Biochemist: The site on the transcriptional regulator MraZ, from the PVC group, mixes greasy helical surfaces with strands, loops and scattered charges. How can a minibinder cover the hydrophobic parts without stranding the polar groups among them?

The target sequence is: MHKFFFSGSTATKIDEKGRFVLPQGMRFGLVENGVLEFSLGLGLGGCLAIYRQSDIQRIVAKFQQKSHLGQYQKFFTLFFSTLYQTTCDKIGRVHIPPTLKKAVGITSEIVIAGVLNKIEIWPKKQYDTQLEAVLSGKDVDMNLAKLTEEAFALLEKPEEEMDDA

The 81-residue starting binder is: MSFEEIYMEIFIRGFWVDDGASEIIVRILRLLERFMRLQNFFEFKLSEGEASEGLAERLRRNVRLIRRIKRRLRDEFDRLQ

Computed backbone of the complex, before any changes:
Amino acid sequence: MHKFFFSGSTATKIDEKGRFVLPQGMRFGLVENGVLEFSLGLGLGGCLAIYRQSDIQRIVAKFQQKSHLGQYQKFFTLFFSTLYQTTCDKIGRVHIPPTLKKAVGITSEIVIAGVLNKIEIWPKKQYDTQLEAVLSGKDVDMNLAKLTEEAFALLEKPEEEMDDA
Amino acid sequence: MSFEEIYMEIFIRGFWVDDGASEIIVRILRLLERFMRLQNFFEFKLSEGEASEGLAERLRRNVRLIRRIKRRLRDEFDRLQ
Repeated sequence: MHKFFFSGSTATKIDEKGRFVLPQGMRFGLVENGVLEFSLGLGLGGCLAIYRQSDIQRIVAKFQQKSHLGQYQKFFTLFFSTLYQTTCDKIGRVHIPPTLKKAVGITSEIVIAGVLNKIEIWPKKQYDTQLEAVLSGKDVDMNLAKLTEEAFALLEKPEEEMDDA
Repeated sequence: MSFEEIYMEIFIRGFWVDDGASEIIVRILRLLERFMRLQNFFEFKLSEGEASEGLAERLRRNVRLIRRIKRRLRDEFDRLQ
């Protein structure tokens, strides 16, 4: 079971053909049975995301019976109609289809960020905006103090017990 | 349910747990996702040369907290066996 295998973030640029270089460490995490193939589609909150093929297959298998329920049907239609099965070239360049590039407002600068089982691709300006909102305490979903409180409640230990280990 | 809620349900339950994951595992995974995003933000800001002593300290605490959350997640998975 693959857990916690994408992390880190880096800024890069896309070229005039809509391609960017995917970091080698992230490419390694997308190889399955010796094959480097993955899906590129919509992420959450204004980004694109790269998904492992096996994870897409698992989603289909687990949630297929829910596809007839109103909002799930709409979700699956939107998500899969904009999902592209693709790969990268030998130096790691990935092409972003123009429809996806326009959908999230990617122009030239992007941030590639790994979060758990996904690789996210953000327009750099939007990533910087979210970062500032989080650091200033203005982001409701990413409020550091509230998240820290939730973490300590889950762990049942005070902050001062997070010493050097 | 909103699109965001359906997306999060699918990506927490569909990607990380194969069987009837307990409510506690789902909570841990959602929390871990948030702290990993914070880690990415702190590291990104530091890499741009806009470092401050406060930012570096926030990153160190965030890293330690992620380790504890991952340990708790591992313990919950071990209980499923």

Structural biologist: We can compare each design with its parent, the best one up to that point. All structures and binding effects here are computational predictions, not measurements.

Biochemist: What does F15V/L73K do?

Structural biologist: Phe15, in binder helix 1, rests against target Asp55, Ile59 and Asn117, while Leu73 in helix 3 has no steady partner. The modelled interaction is about unchanged. Val15 keeps those neighbours and adds target Lys3, and Lys73 only grazes the target, so the ring at 15 seems dispensable.

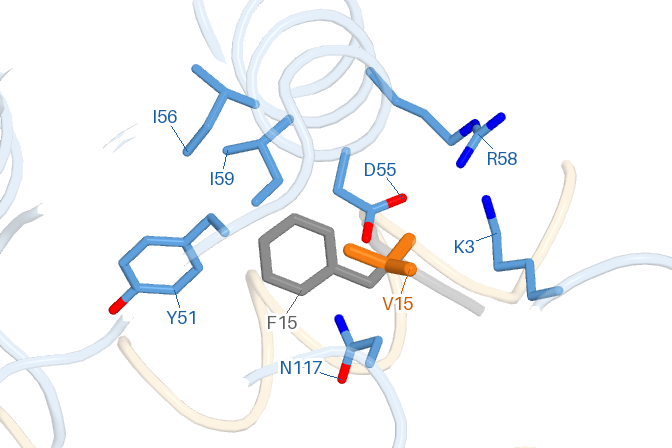
F15V beside target Lys3, Asp55, Ile59 and Asn117, with the old side chain gray, the new one orange and target residues blue. Each close-up shows one of several predicted models, with close polar atoms joined by dashes; some don't hold up in repeat predictions, and the text doesn't count them.

Biochemist: And M8I/R68E?

Structural biologist: Met8 in helix 1 touches target Leu44, and Arg68 in helix 3 touches target Leu155. The design comes out level in the prediction. Both replacements keep the same partners, and a contact with leucine probably depends little on charge.

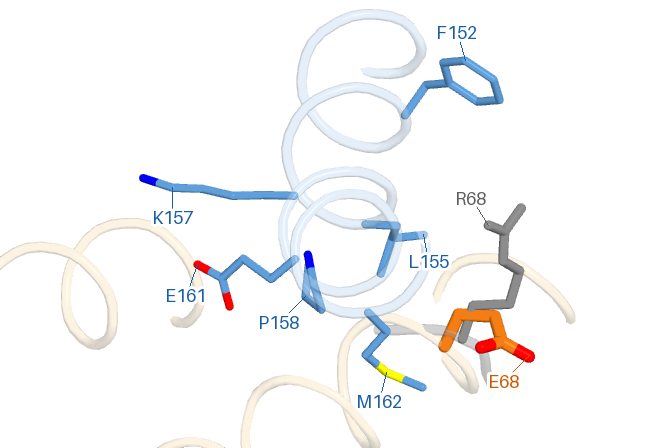
R68E with target Phe152, Leu155 and Lys157.

Biochemist: What about N40S?

Structural biologist: Asn40, in helix 2, hydrogen-bonds to the backbone of target Gly8 and Gly114, and its own backbone bonds to Ser9. The modelled interaction gets much weaker. Ser40 has backbone bonds to target Ser9 and Tyr127, but the glycine bonds vanish and the binder shifts. Serine is probably too short to bridge those segments as the amide does.

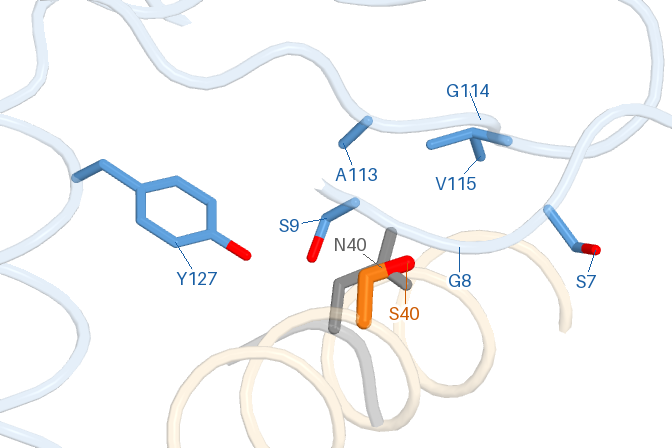
N40S with target Gly8, Ser9, Gly114 and Tyr127.

Biochemist: How does Y7W/F41M fare?

Structural biologist: Tyr7 in helix 1 lies against target Gly43, Leu44, Phe75 and Lys118 and hydrogen-bonds to Tyr51. Phe41 in helix 2 meets target Tyr127, Gln130, Leu131 and Val134. The prediction hardly moves. Trp7 loses Tyr51 and Lys118, and Met41 keeps only Leu131 and Val134, so the remaining hydrophobic contact may suffice.

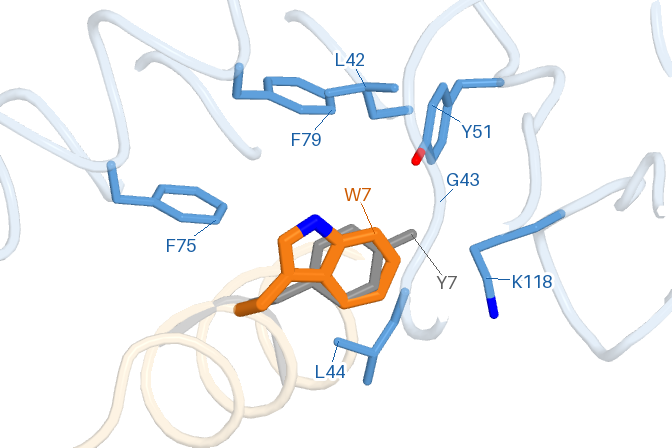
Y7W among target Gly43, Leu44, Tyr51 and Phe75.

Biochemist: And F3V?

Structural biologist: Phe3, early in helix 1, leans on target Phe75 and Leu78. This design ties with the parent in the prediction. Val3 reaches only Phe75, suggesting that the Leu78 contact adds little.

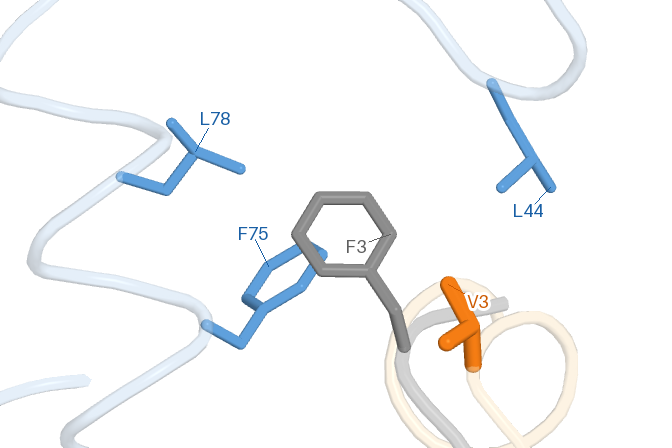
F3V near target Phe75 and Leu78.

Biochemist: What happens with N40L?

Structural biologist: It replaces the amide that links the backbones of target Gly8 and Gly114. The design comes out behind in the prediction. Leu40 nestles against target Gly8, Ser9 and Ala113 without hydrogen bonds. Taken with serine, this suggests that the position needs both reach and polarity.

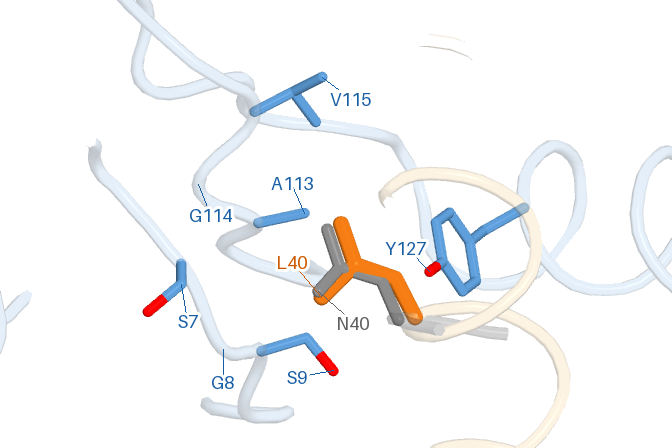
N40L with target Gly8, Ser9, Ala113 and Gly114.

Biochemist: What about R34N?

Structural biologist: Arg34 in helix 2 lies along target Met142 and Leu147. Predicted binding stays about the same. Asn34 keeps only Leu147, and the binder shifts: its Phe44 loses contacts while its Glu9 gains a salt bridge to target Arg58. Those changes may offset each other.

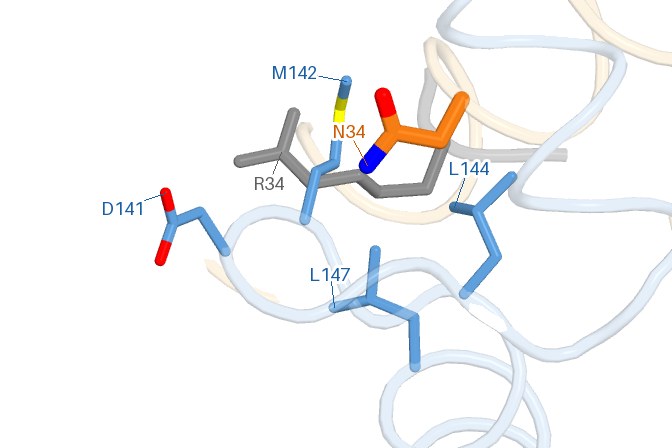
R34N near target Asp141, Met142 and Leu147.

Biochemist: And R34K?

Structural biologist: The parent is still the starting binder, with Arg34 against target Met142 and Leu147. The modelled interaction gets stronger, and this design becomes the parent. Lys34 retains both contacts and adds a salt bridge to target Asp141. Lysine plausibly places its charge better while still offering a hydrocarbon stem.

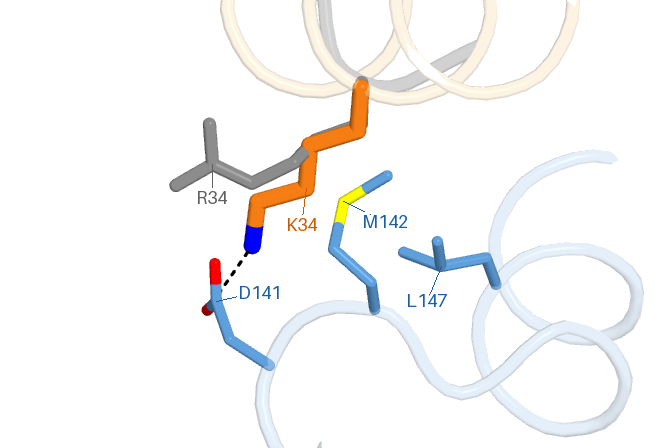
R34K near target Asp141, Met142 and Leu147.

Biochemist: What does R37P do?

Structural biologist: Arg37 in helix 2 touches target Val115 and pairs with Glu120, though it sits near the like charge of Lys118. The design falls far behind in the prediction. Pro37 loses the salt bridge and merely brushes target Tyr127 and Leu131. Proline also lacks the backbone NH a helix needs, so distortion may contribute.

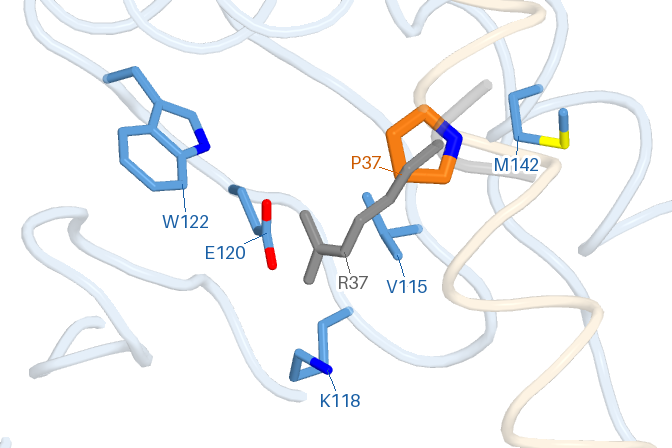
R37P with target Val115, Lys118 and Glu120.

Biochemist: How about I69Y?

Structural biologist: Ile69 in helix 3 is just within reach of target Ala151 and Leu155. The modelled interaction weakens. Tyr69 contacts both, plus Leu154, and hydrogen-bonds to the Ala151 backbone. However, binder Ile28 and Leu65 lose their contacts on that same target helix, so the ring may be crowding out its neighbours.

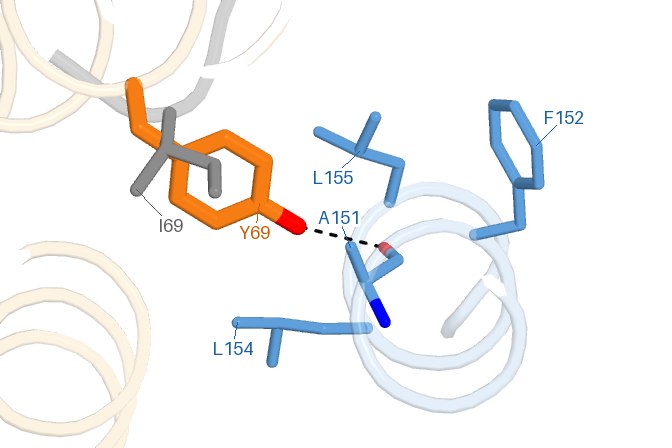
I69Y beside target Ala151, Leu154 and Leu155.

Biochemist: And M36F?

Structural biologist: Met36 in helix 2 sits against target Val115 and Leu116. There is no clear change in the prediction. Phe36 additionally reaches target Phe5 and Ser7, but binder Phe15 and Leu65 lose contacts, perhaps cancelling any benefit.

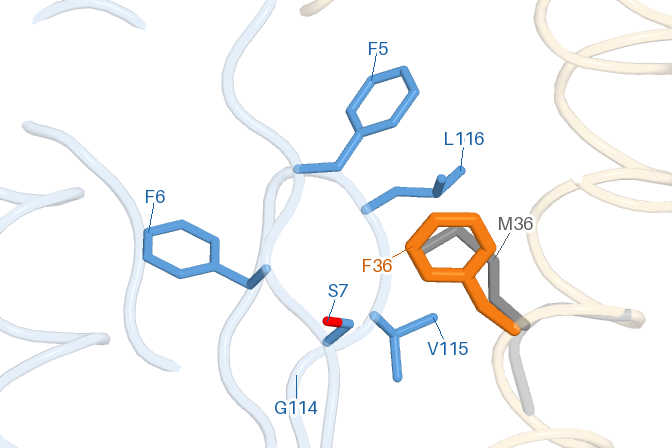
M36F with target Phe5, Ser7, Val115 and Leu116.

Biochemist: What comes of Y7F/E76K?

Structural biologist: Tyr7 hydrogen-bonds to target Tyr51 and touches Gly43, Leu44 and Phe75, while Glu76 in helix 3 has no lasting contact. The prediction puts this design behind. Phe7 keeps the packing without the bond, Lys76 pairs with target Glu159, and binder Arg72 moves its hydrogen bond from the backbone of target Leu154 to that of Lys157. The missing hydroxyl could matter, but the Trp7 design loses the same bond and stays level, so neither substitution can be singled out.

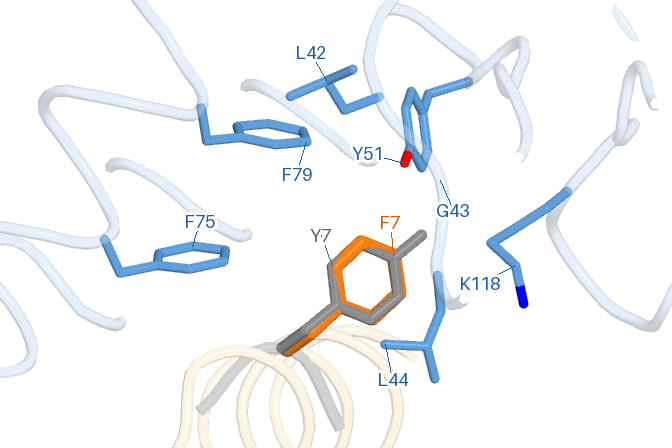
Y7F among target Gly43, Leu44, Tyr51 and Phe75.

Biochemist: What about M36Q/F41M?

Structural biologist: Met36 contacts target Val115 and Leu116, and Phe41 contacts target Tyr127, Gln130, Leu131 and Val134. The modelled interaction gets much stronger, so both substitutions join Lys34 in the parent. Gln36 touches target Ser7 and Val115, Met41 keeps all the ring's partners, and binder Phe35 and Leu38 now reach target Leu144. The new pair may let helix 2 settle better. Neither is tested alone, and F41M with Y7W makes no difference, so the credit stays with the pair.

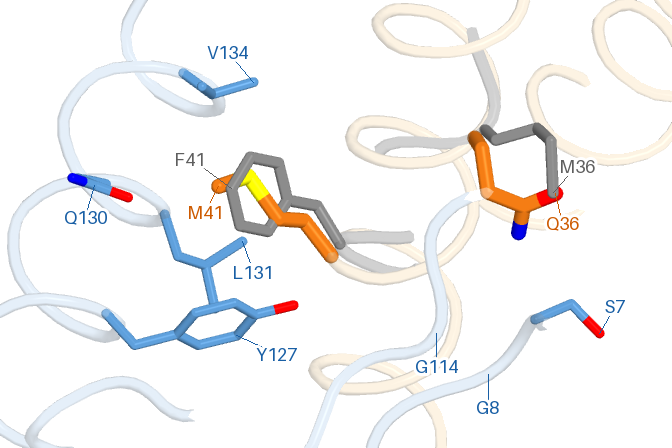
M36Q/F41M with target Ser7, Tyr127, Gln130, Leu131 and Val134.

Biochemist: How does E33Y do?

Structural biologist: Glu33 in helix 2 touches target Val115 and Leu116 and, in this parent, forms a salt bridge with Lys118. The design comes out behind in the prediction. Tyr33 adds target Leu44 and a hydrogen bond to Glu120 but gives up the salt bridge, and binder Phe15 loses contacts too. Those losses probably outweigh the gains.

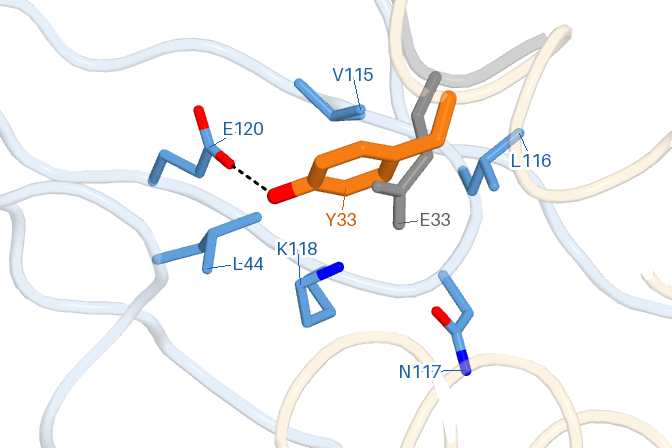
E33Y with target Leu44, Val115, Lys118 and Glu120.

Biochemist: And I6M?

Structural biologist: Ile6 in helix 1 fits against target Gln71, Tyr72 and Phe75. The modelled interaction holds steady. Met6 covers the same residues, which apparently suffices even though binder Met1 and Glu9 lose hydrogen bonds nearby.

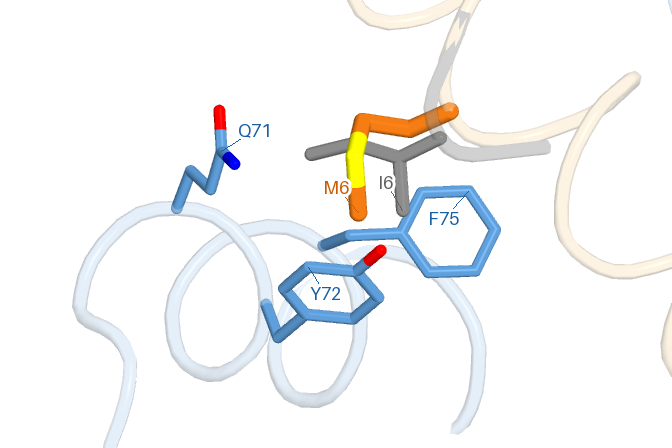
I6M beside target Gln71, Tyr72 and Phe75.

Biochemist: Which design is best overall?

Structural biologist: The one carrying R34K/M36Q/F41M, which comes out far ahead of the start, with a confidently predicted interface.

Its sequence is: MSFEEIYMEIFIRGFWVDDGASEIIVRILRLLEKFQRLQNMFEFKLSEGEASEGLAERLRRNVRLIRRIKRRLRDEFDRLQ

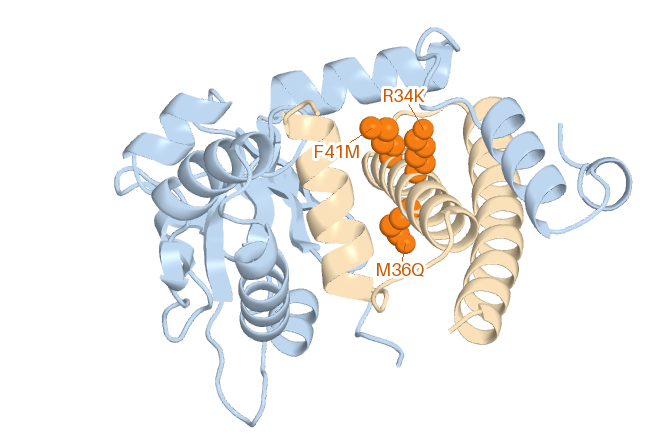
The final complex, with the target pale blue, the binder pale orange and the R34K/M36Q/F41M side chains as orange spheres.

Biochemist: So what does this target want from a binder?

Structural biologist: The predictions favor an unbroken helix 2 with well-placed polar groups: Asn40 bridging the backbones of target Gly8 and Gly114, Arg37 facing target Glu120, and Glu33 facing target Lys118. They prefer lysine at 34, although its Asp141 salt bridge is absent from the final model, and Gln36 together with Met41. Hydrophobic side chains surround these, with binder Phe35 and Leu38 meeting target Leu144, while helix 1 covers target Leu44 and Phe75 and tolerates several nonpolar swaps.

They disfavor shortening Asn40 or making it greasy, proline at 37, tyrosine at 33 or 69, and the Y7F/E76K pair. A larger side chain offers little in these models when its new contacts cost existing ones.